Substitutions in a nanobody against an HTH hxlR-type domain-containing protein

Target, an HTH hxlR-type domain-containing protein: MEKVKTESFVLCPKFEKSFSILGKKWNGLIIDVLLERGPQRFGELKEKIPMLSDRVLVERLKELEAEGIITKAVRCGEGNRLEYFLTEKGEDLQLAMEQIQHWAEKWVKDEECS

Starting nanobody, numbered sequentially along the chain: QVQLVESGGGLVQAGGSLRLSCAASGATLSSYLFTWFRQAPGKEREFVAAVGWSDGDTTYLPSVKGRFTISRDNAKNTVYLQMSSLKPEDTAVYYCGGKNFARYRTGKPSLYWGQGTQVTVSS

Here is the predicted structure of the unmutated complex.
């Protein structure tokens, strides 16, 4: 027997969870840098998102790792050179992020960018 | 668009070695990052190692660093994963992934996967 979906709106819990991650100011930009440039060390992310403080970047990277979107890996060489890497879950955001970019190119005017 | 074919998997005893190959065809590879991921039963795919085609820079999951070596052969358009000191925990299907950074924001997929090759490590 089919369930009748009536007049009431029900917010999809999976979609709500997705925006609790992507709706944070820096998370989308961090993901976009990793999608475009590949693995990044902490300092490389800072260079590409210069308004982002060290403290906030640490917090966001921990959150993204806890959500399974990024992971840490060791770059070949001496010491503990950690890079941040998109997981398969993170990489699957590519086309969604590109659709957002398309929307932005169509609707956001240059004078609105500060 | 690149096509990726993995080979070299099999059954091996703990402490043994295997070399996986990932043959890439149908594209120029200069802007590619190649990765190996693995997936054990009931788990999500896990990053293992990566190599940049042009720069040769390599990156490893900490638990495999020192045991696994990723490399590429420009003449054969092939990426390798040399696995040594294998443990039962390394048992998984290993997938080769290729990401073309020249195709980002083109509306076309930039990440391509092979079909995977099974590695089974028995004690």
């Amino acid at each position: 027997m089919e369930k009748v979906k009536t007049e009431s709106f029900v917010l999809c819990p999976k979609f709500e969870k997705s925006f609790s991650i992507l709706g944070k100011k820096w998370n989308g930009l961090i993901i976009d840098v990793l999608l475009e440039r590949g693995p990044q060390r902490f300092g490389e992310l800072k260079e590409k998102i210069p308004m982002l403080s060290d403290r906030v970047l640490v917090e966001r990277l921990k959150e993204l790792e806890a959500e399974g979107i990024i992971t840490k890996a060791v770059r070949c060489g001496e010491g503990n050179r950690l890079e941040y890497f998109l997981t398969e879950k993170g990489e699957d955001l590519q086309l969604a992020m590109e659709q957002i970019q398309h929307w932005a190119e169509k609707w956001v005017k240059d004078e609105e960018c500060s | 668009q690149v096509q990726l074919v993995e080979s070299g998997g099999g059954l091996v005893q703990a402490g043994g070695s295997l070399r996986l190959s990932c043959a890439a065809s149908g594209a120029t590879l200069s802007s590619y990052l190649f990765t190996w991921f693995r997936q054990a039963p009931g788990k999500e795919r896990e990053f293992v190692a990566a190599v940049g085609w042009s720069d040769g820079d390599t990156t490893y999951l900490p638990s495999v660093k020192g045991r696994f070596t990723i490399s590429r052969d420009n003449a054969k358009n092939t990426v390798y994963l040399q696995m040594s000191s294998l443990k039962p925990e390394d048992t998984a299907v290993y997938y080769c992934g290729g990401k073309n950074f020249a195709r980002y924001r083109t509306g076309k997929p930039s990440l391509y996967w092979g079909q995977g090759t099974q590695v089974t490590v028995s004690s």

All structures and effects described here came from computational prediction, and none was measured.

The first mutant, L33F+R103P+R105N, was predicted to reduce affinity relative to the starting design, the initial incumbent. In CDR1, L33 had packed on target P39. In CDR3, R103 had grazed target E98, while R105 had formed salt bridges with target D32 and E36. The mutant had no reliable pose, and the three effects could not be separated.

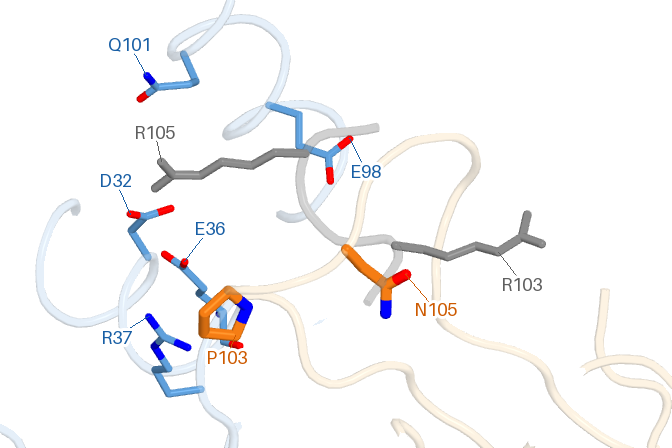
R105N and R103P overlaid on the earlier pose, with old side chains gray, new ones orange and target D32, E36, R37, E98 and Q101 blue. The close-ups each come from a single predicted structure, whose polar contacts are dashed; a bond that most other predictions lack is treated as absent in the text.

Applied to the incumbent, A50S was predicted to be detrimental to binding. This CDR2 alanine had rested against target F85, and with serine the complex could not be placed confidently. A polar hydroxyl may have been a poor fit against the aromatic ring.

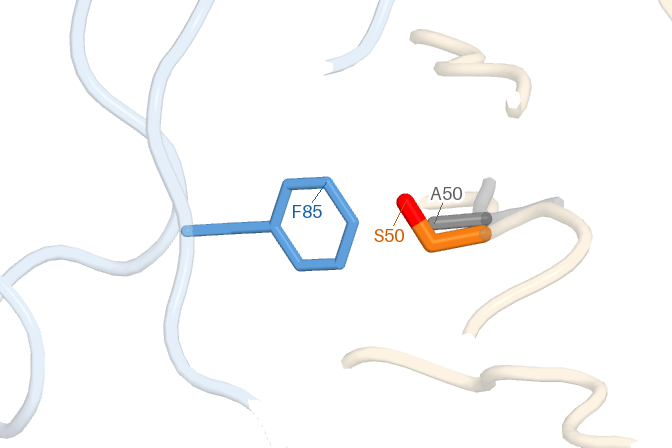
A50S beside target F85.

Under T58H+F101Q+L111N, predicted affinity moved downward. T58 in CDR2 had shared a backbone hydrogen bond with target C76. In CDR3, F101 had covered target E36, R37 and G38, and L111 had leaned on target E91. Trading two hydrophobic side chains for amides plausibly cost packing, but no dependable pose emerged to confirm it.

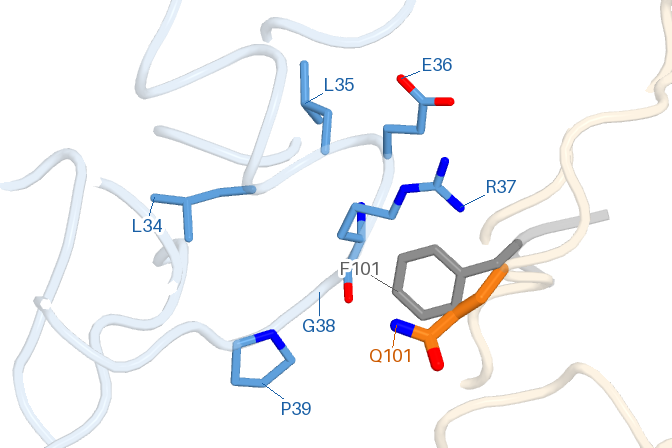
F101Q overlaid on the earlier pose, near target E36, R37 and G38.

The CDR3 mutant F101D+Y104H+P109E was classed by the prediction as affinity-reducing. Besides replacing F101, it changed Y104, which had hydrogen-bonded to target D32 and packed on L35, E36, Q94 and E98, and P109, which had brushed target Q94. Its pose was uncertain. Two new carboxylates near an acidic surface and a smaller ring at 104 were all possible causes.

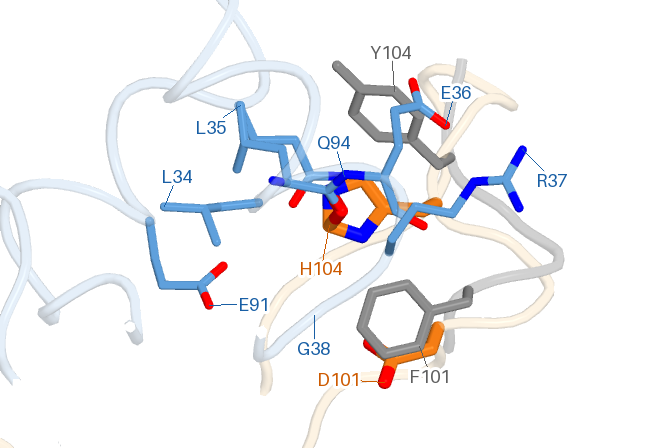
Y104H and F101D with target L35, E36, R37, G38 and Q94.

T59Q was expected to harm binding. T59 in CDR2 had lain along the target strand at A73, V74 and R75 and hydrogen-bonded to target E83. Glutamine gave no trustworthy pose, perhaps because its flexible, polar side chain packed less well on the strand.

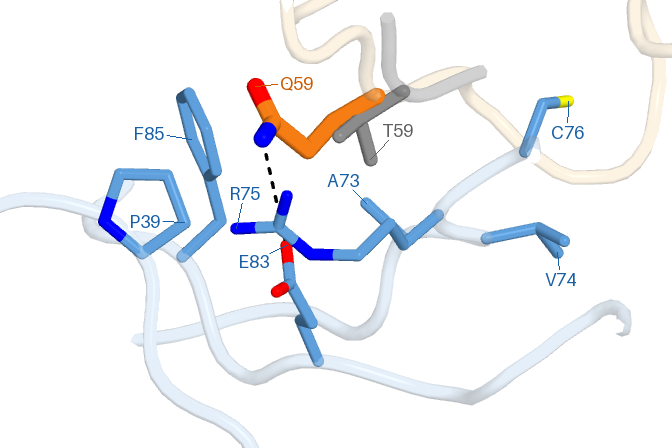
T59Q with target A73, V74, R75 and E83.

With L33I, modelled affinity fell. Isoleucine was as large and hydrophobic as the leucine that had met target P39, yet the binding mode became uncertain. This suggested that side-chain shape mattered here, since isoleucine branches closer to the backbone.

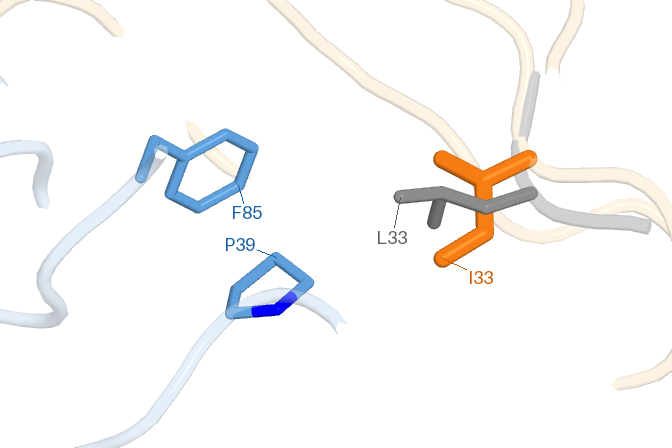
L33I with target P39 and F85.

The double mutant T58A+T59D came out as affinity-reducing in the prediction and could not be positioned reliably. Alanine could in principle have kept the backbone bond to target C76. Aspartate, however, put a negative charge where T59 had bonded to target E83, so repulsion was a plausible, though unisolated, cause.

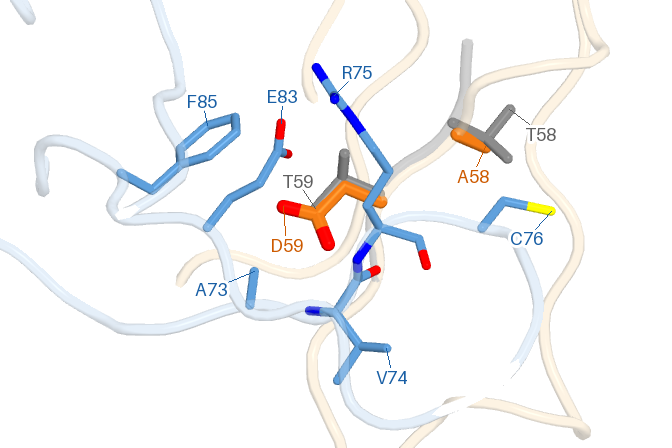
T59D and T58A overlaid on the earlier pose, near target R75, C76 and E83.

A50Y was predicted to be unfavorable for binding and likewise lacked a credible pose. Tyrosine was probably too bulky for the space against target F85. Together with the serine result, this pointed to a need for a small, nonpolar residue.

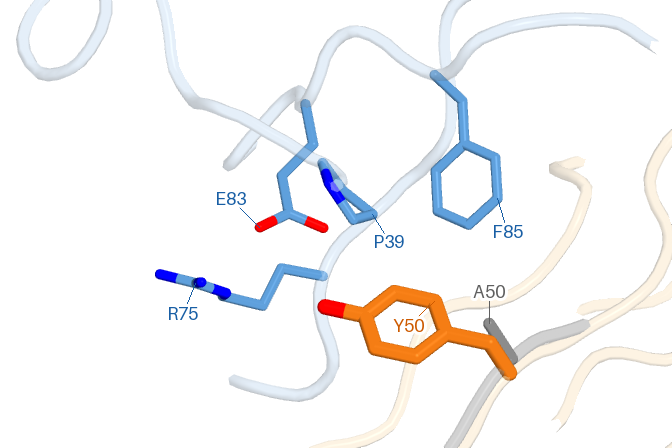
A50Y overlaid on the earlier pose, near target P39, R75, E83 and F85.

Under T58M+R103L, predicted affinity moved upward, and this mutant became the incumbent. M58 kept the backbone bond to target C76 and added packing against that residue, a natural role for a flexible, nonpolar side chain. L103 only skimmed target Q94 and E98. The new packing may have helped, but neither substitution was tried alone.

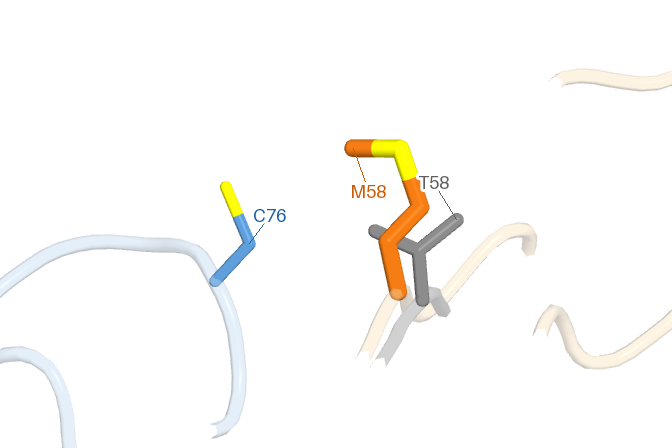
T58M beside target C76.

The single mutant F101L was predicted to be affinity-reducing against this new incumbent. Phenylalanine had spanned target E36, R37 and G38, whereas leucine reached only R37. Binder K99 and Y104 picked up packing on target L35 and D32, respectively, but binder S110 lost its backbone bond to target Q94. The broad ring apparently covered this turn better than leucine could.

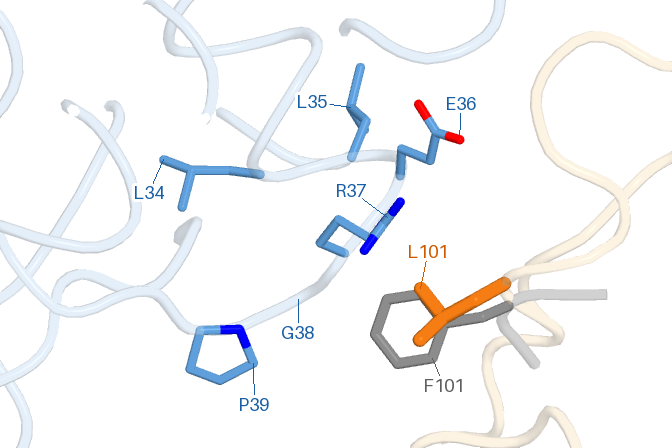
F101L with target E36, R37 and G38.

Applied to the incumbent, D57G+R105G+K108I was predicted to benefit binding, and all three substitutions were carried forward. G105 gave up the salt bridges to target D32 and E36 and the contacts with Q101, but retained the backbone bond to target E98. I108 kept the backbone bond to target Q94, and position 57 in CDR2 stayed marginal to target R75. Elsewhere, binder Y104 gained a hydrogen bond to target Q101, P109 packed on target L95, and framework F47 reached target T71. CDR3 may have settled better against the helix, and the salt bridges were evidently dispensable in this combination.

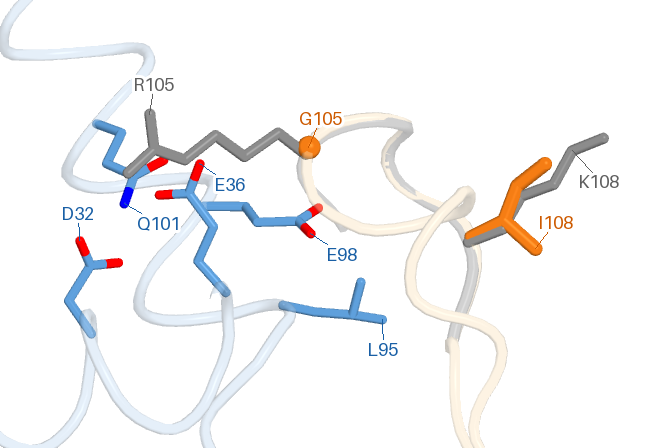
R105G and K108I with target D32, E36, L95, E98 and Q101.

With L33S+M58E, modelled affinity dropped sharply. S33 made no stable contact where leucine had packed on target P39, while E58 preserved the backbone bond to target C76. Binder Y104 gained packing on target E98, but P109 left target L95. Losing the leucine was a likely factor, given L33I, although the new charge at 58 could also have contributed.

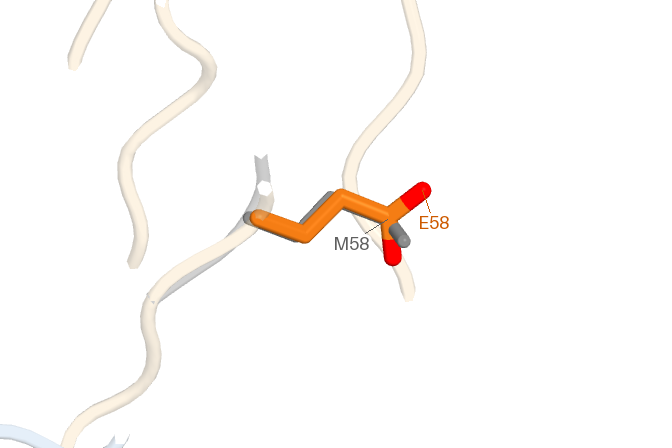
M58E, with no target residue near enough to be drawn.

The mutant G57D+M58T+I108E was classed as strongly affinity-reducing in the prediction. It restored two starting residues, and D57 now formed a salt bridge with target R75. The backbone bonds from 58 to target C76 and from 108 to target Q94 survived, while binder F47 lost target T71. These contacts did not explain so large a fall. One possibility was that E108 was poorly tolerated near the helix bearing target E91 and E98.

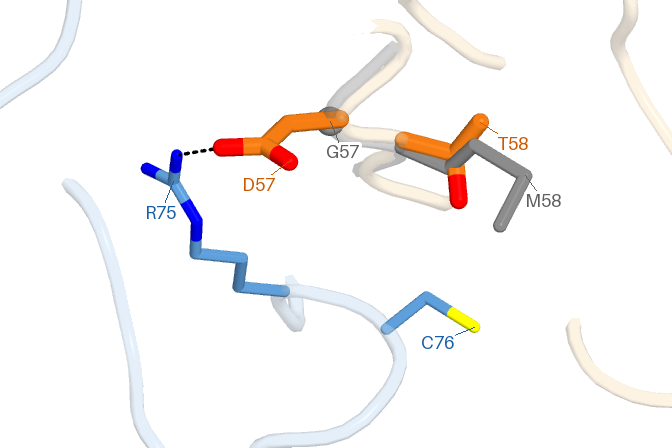
M58T and G57D with target R75 and C76.

G57E+Y104N+I108L was predicted to be highly detrimental to binding. E57 also formed a salt bridge with target R75, but N104 held none of the tyrosine's contacts, including its hydrogen bonds to target D32 and Q101. L108 moved in against target L35, E36, Q94, M97, E98 and Q101. Meanwhile, binder G105 and G107 lost their backbone bonds to target E98, and P109 lost target L95. CDR3 appeared to have rearranged without its tyrosine anchor, and the leucine's new contacts did not rescue it.

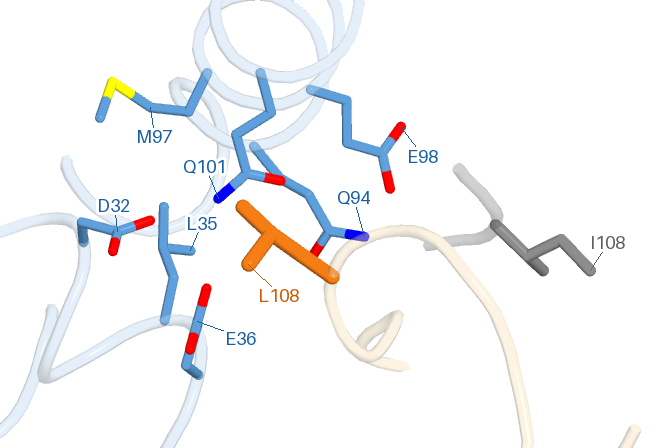
I108L with the old binder overlaid on the new pose, near target L35, E36, Q94, M97, E98 and Q101.

Under T59Y, predicted affinity rose, giving a new incumbent. Tyrosine gave up the threonine's packing on target A73 and V74 and its hydrogen bond to E83. Instead it packed on target P39, R75, E83 and F85 and hydrogen-bonded to R75. A rigid ring spanning the loop and both strands seemed to offer what glutamine and aspartate had not, and here the gain belonged to a single substitution.

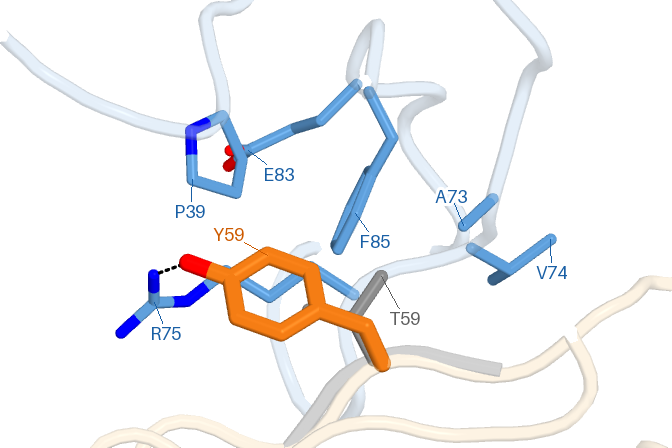
T59Y with target P39, R75, E83 and F85.

The mutant L33K+G107W+P109A was predicted to be strongly affinity-reducing. K33 only grazed target P39 and F85, and A109 lost the proline's contact with target L95. W107 packed on target E98, Q99 and H102, but the glycine's backbone bond to E98 disappeared, as did those from binder I108 and S110 to target Q94. New contacts from binder F37 to target T87 and E88, and from Y59 to target E83, did not compensate. Adding bulk and removing the proline probably distorted CDR3, though the share due to L33K was unknown.

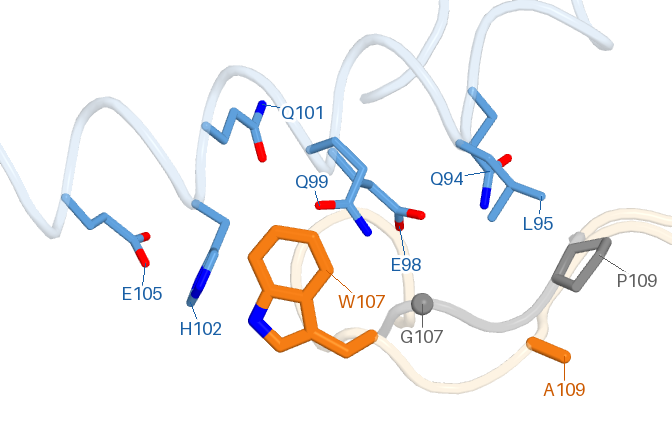
G107W and P109A with target Q94, L95, E98, Q99 and H102.

The best design overall was the T59Y mutant, carrying D57G+T58M+T59Y+R103L+R105G+K108I. It had a confidently modelled interface and was predicted to bind far better than the starting nanobody.

Final sequence: QVQLVESGGGLVQAGGSLRLSCAASGATLSSYLFTWFRQAPGKEREFVAAVGWSDGGMYYLPSVKGRFTISRDNAKNTVYLQMSSLKPEDTAVYYCGGKNFALYGTGIPSLYWGQGTQVTVSS

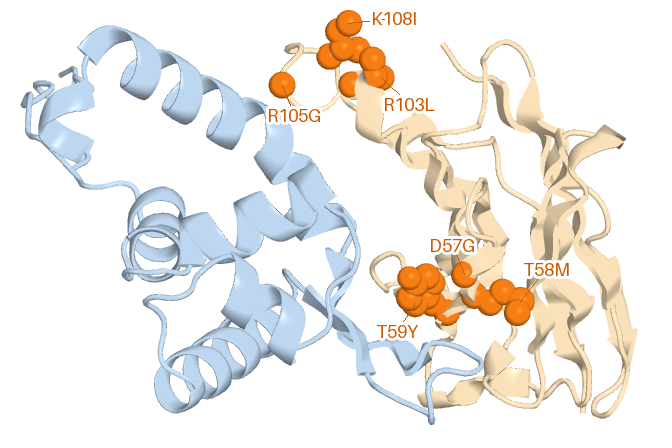
The final complex, with the target pale blue, the binder pale orange and side chains that differ from the start as orange spheres.

On the target's strands and adjoining loops, the predictions favored close packing backed by main-chain bonds. That meant leucine at binder 33 against target P39, a small nonpolar residue at 50 and phenylalanine at 47 against target F85, and an aromatic ring at 59 across target P39, R75, E83 and F85. Binder 58 and 60 supplied backbone bonds to target C76 and V74, with methionine at 58 adding packing.

On the helical side, they favored aromatic residues at binder 101 and 104, over target L35 to G38, with the tyrosine bonding to target D32 and Q101. The best CDR3 offered backbone bonds to target E98 from G105 and G107 and to Q94 from I108 and S110, with P109 on target L95. Binder R45 and K99 paired with target E88 and E91, though neither was varied.

The predictions disfavored polar or bulky residues at 50, each replacement tried at 33, and smaller side chains at 101 or 104. Every mutant that added an acidic residue also fared worse, always alongside other substitutions. Extra salt bridges or side-chain contacts were a poor guide by themselves, especially when CDR3 lost its backbone bonds to the helix.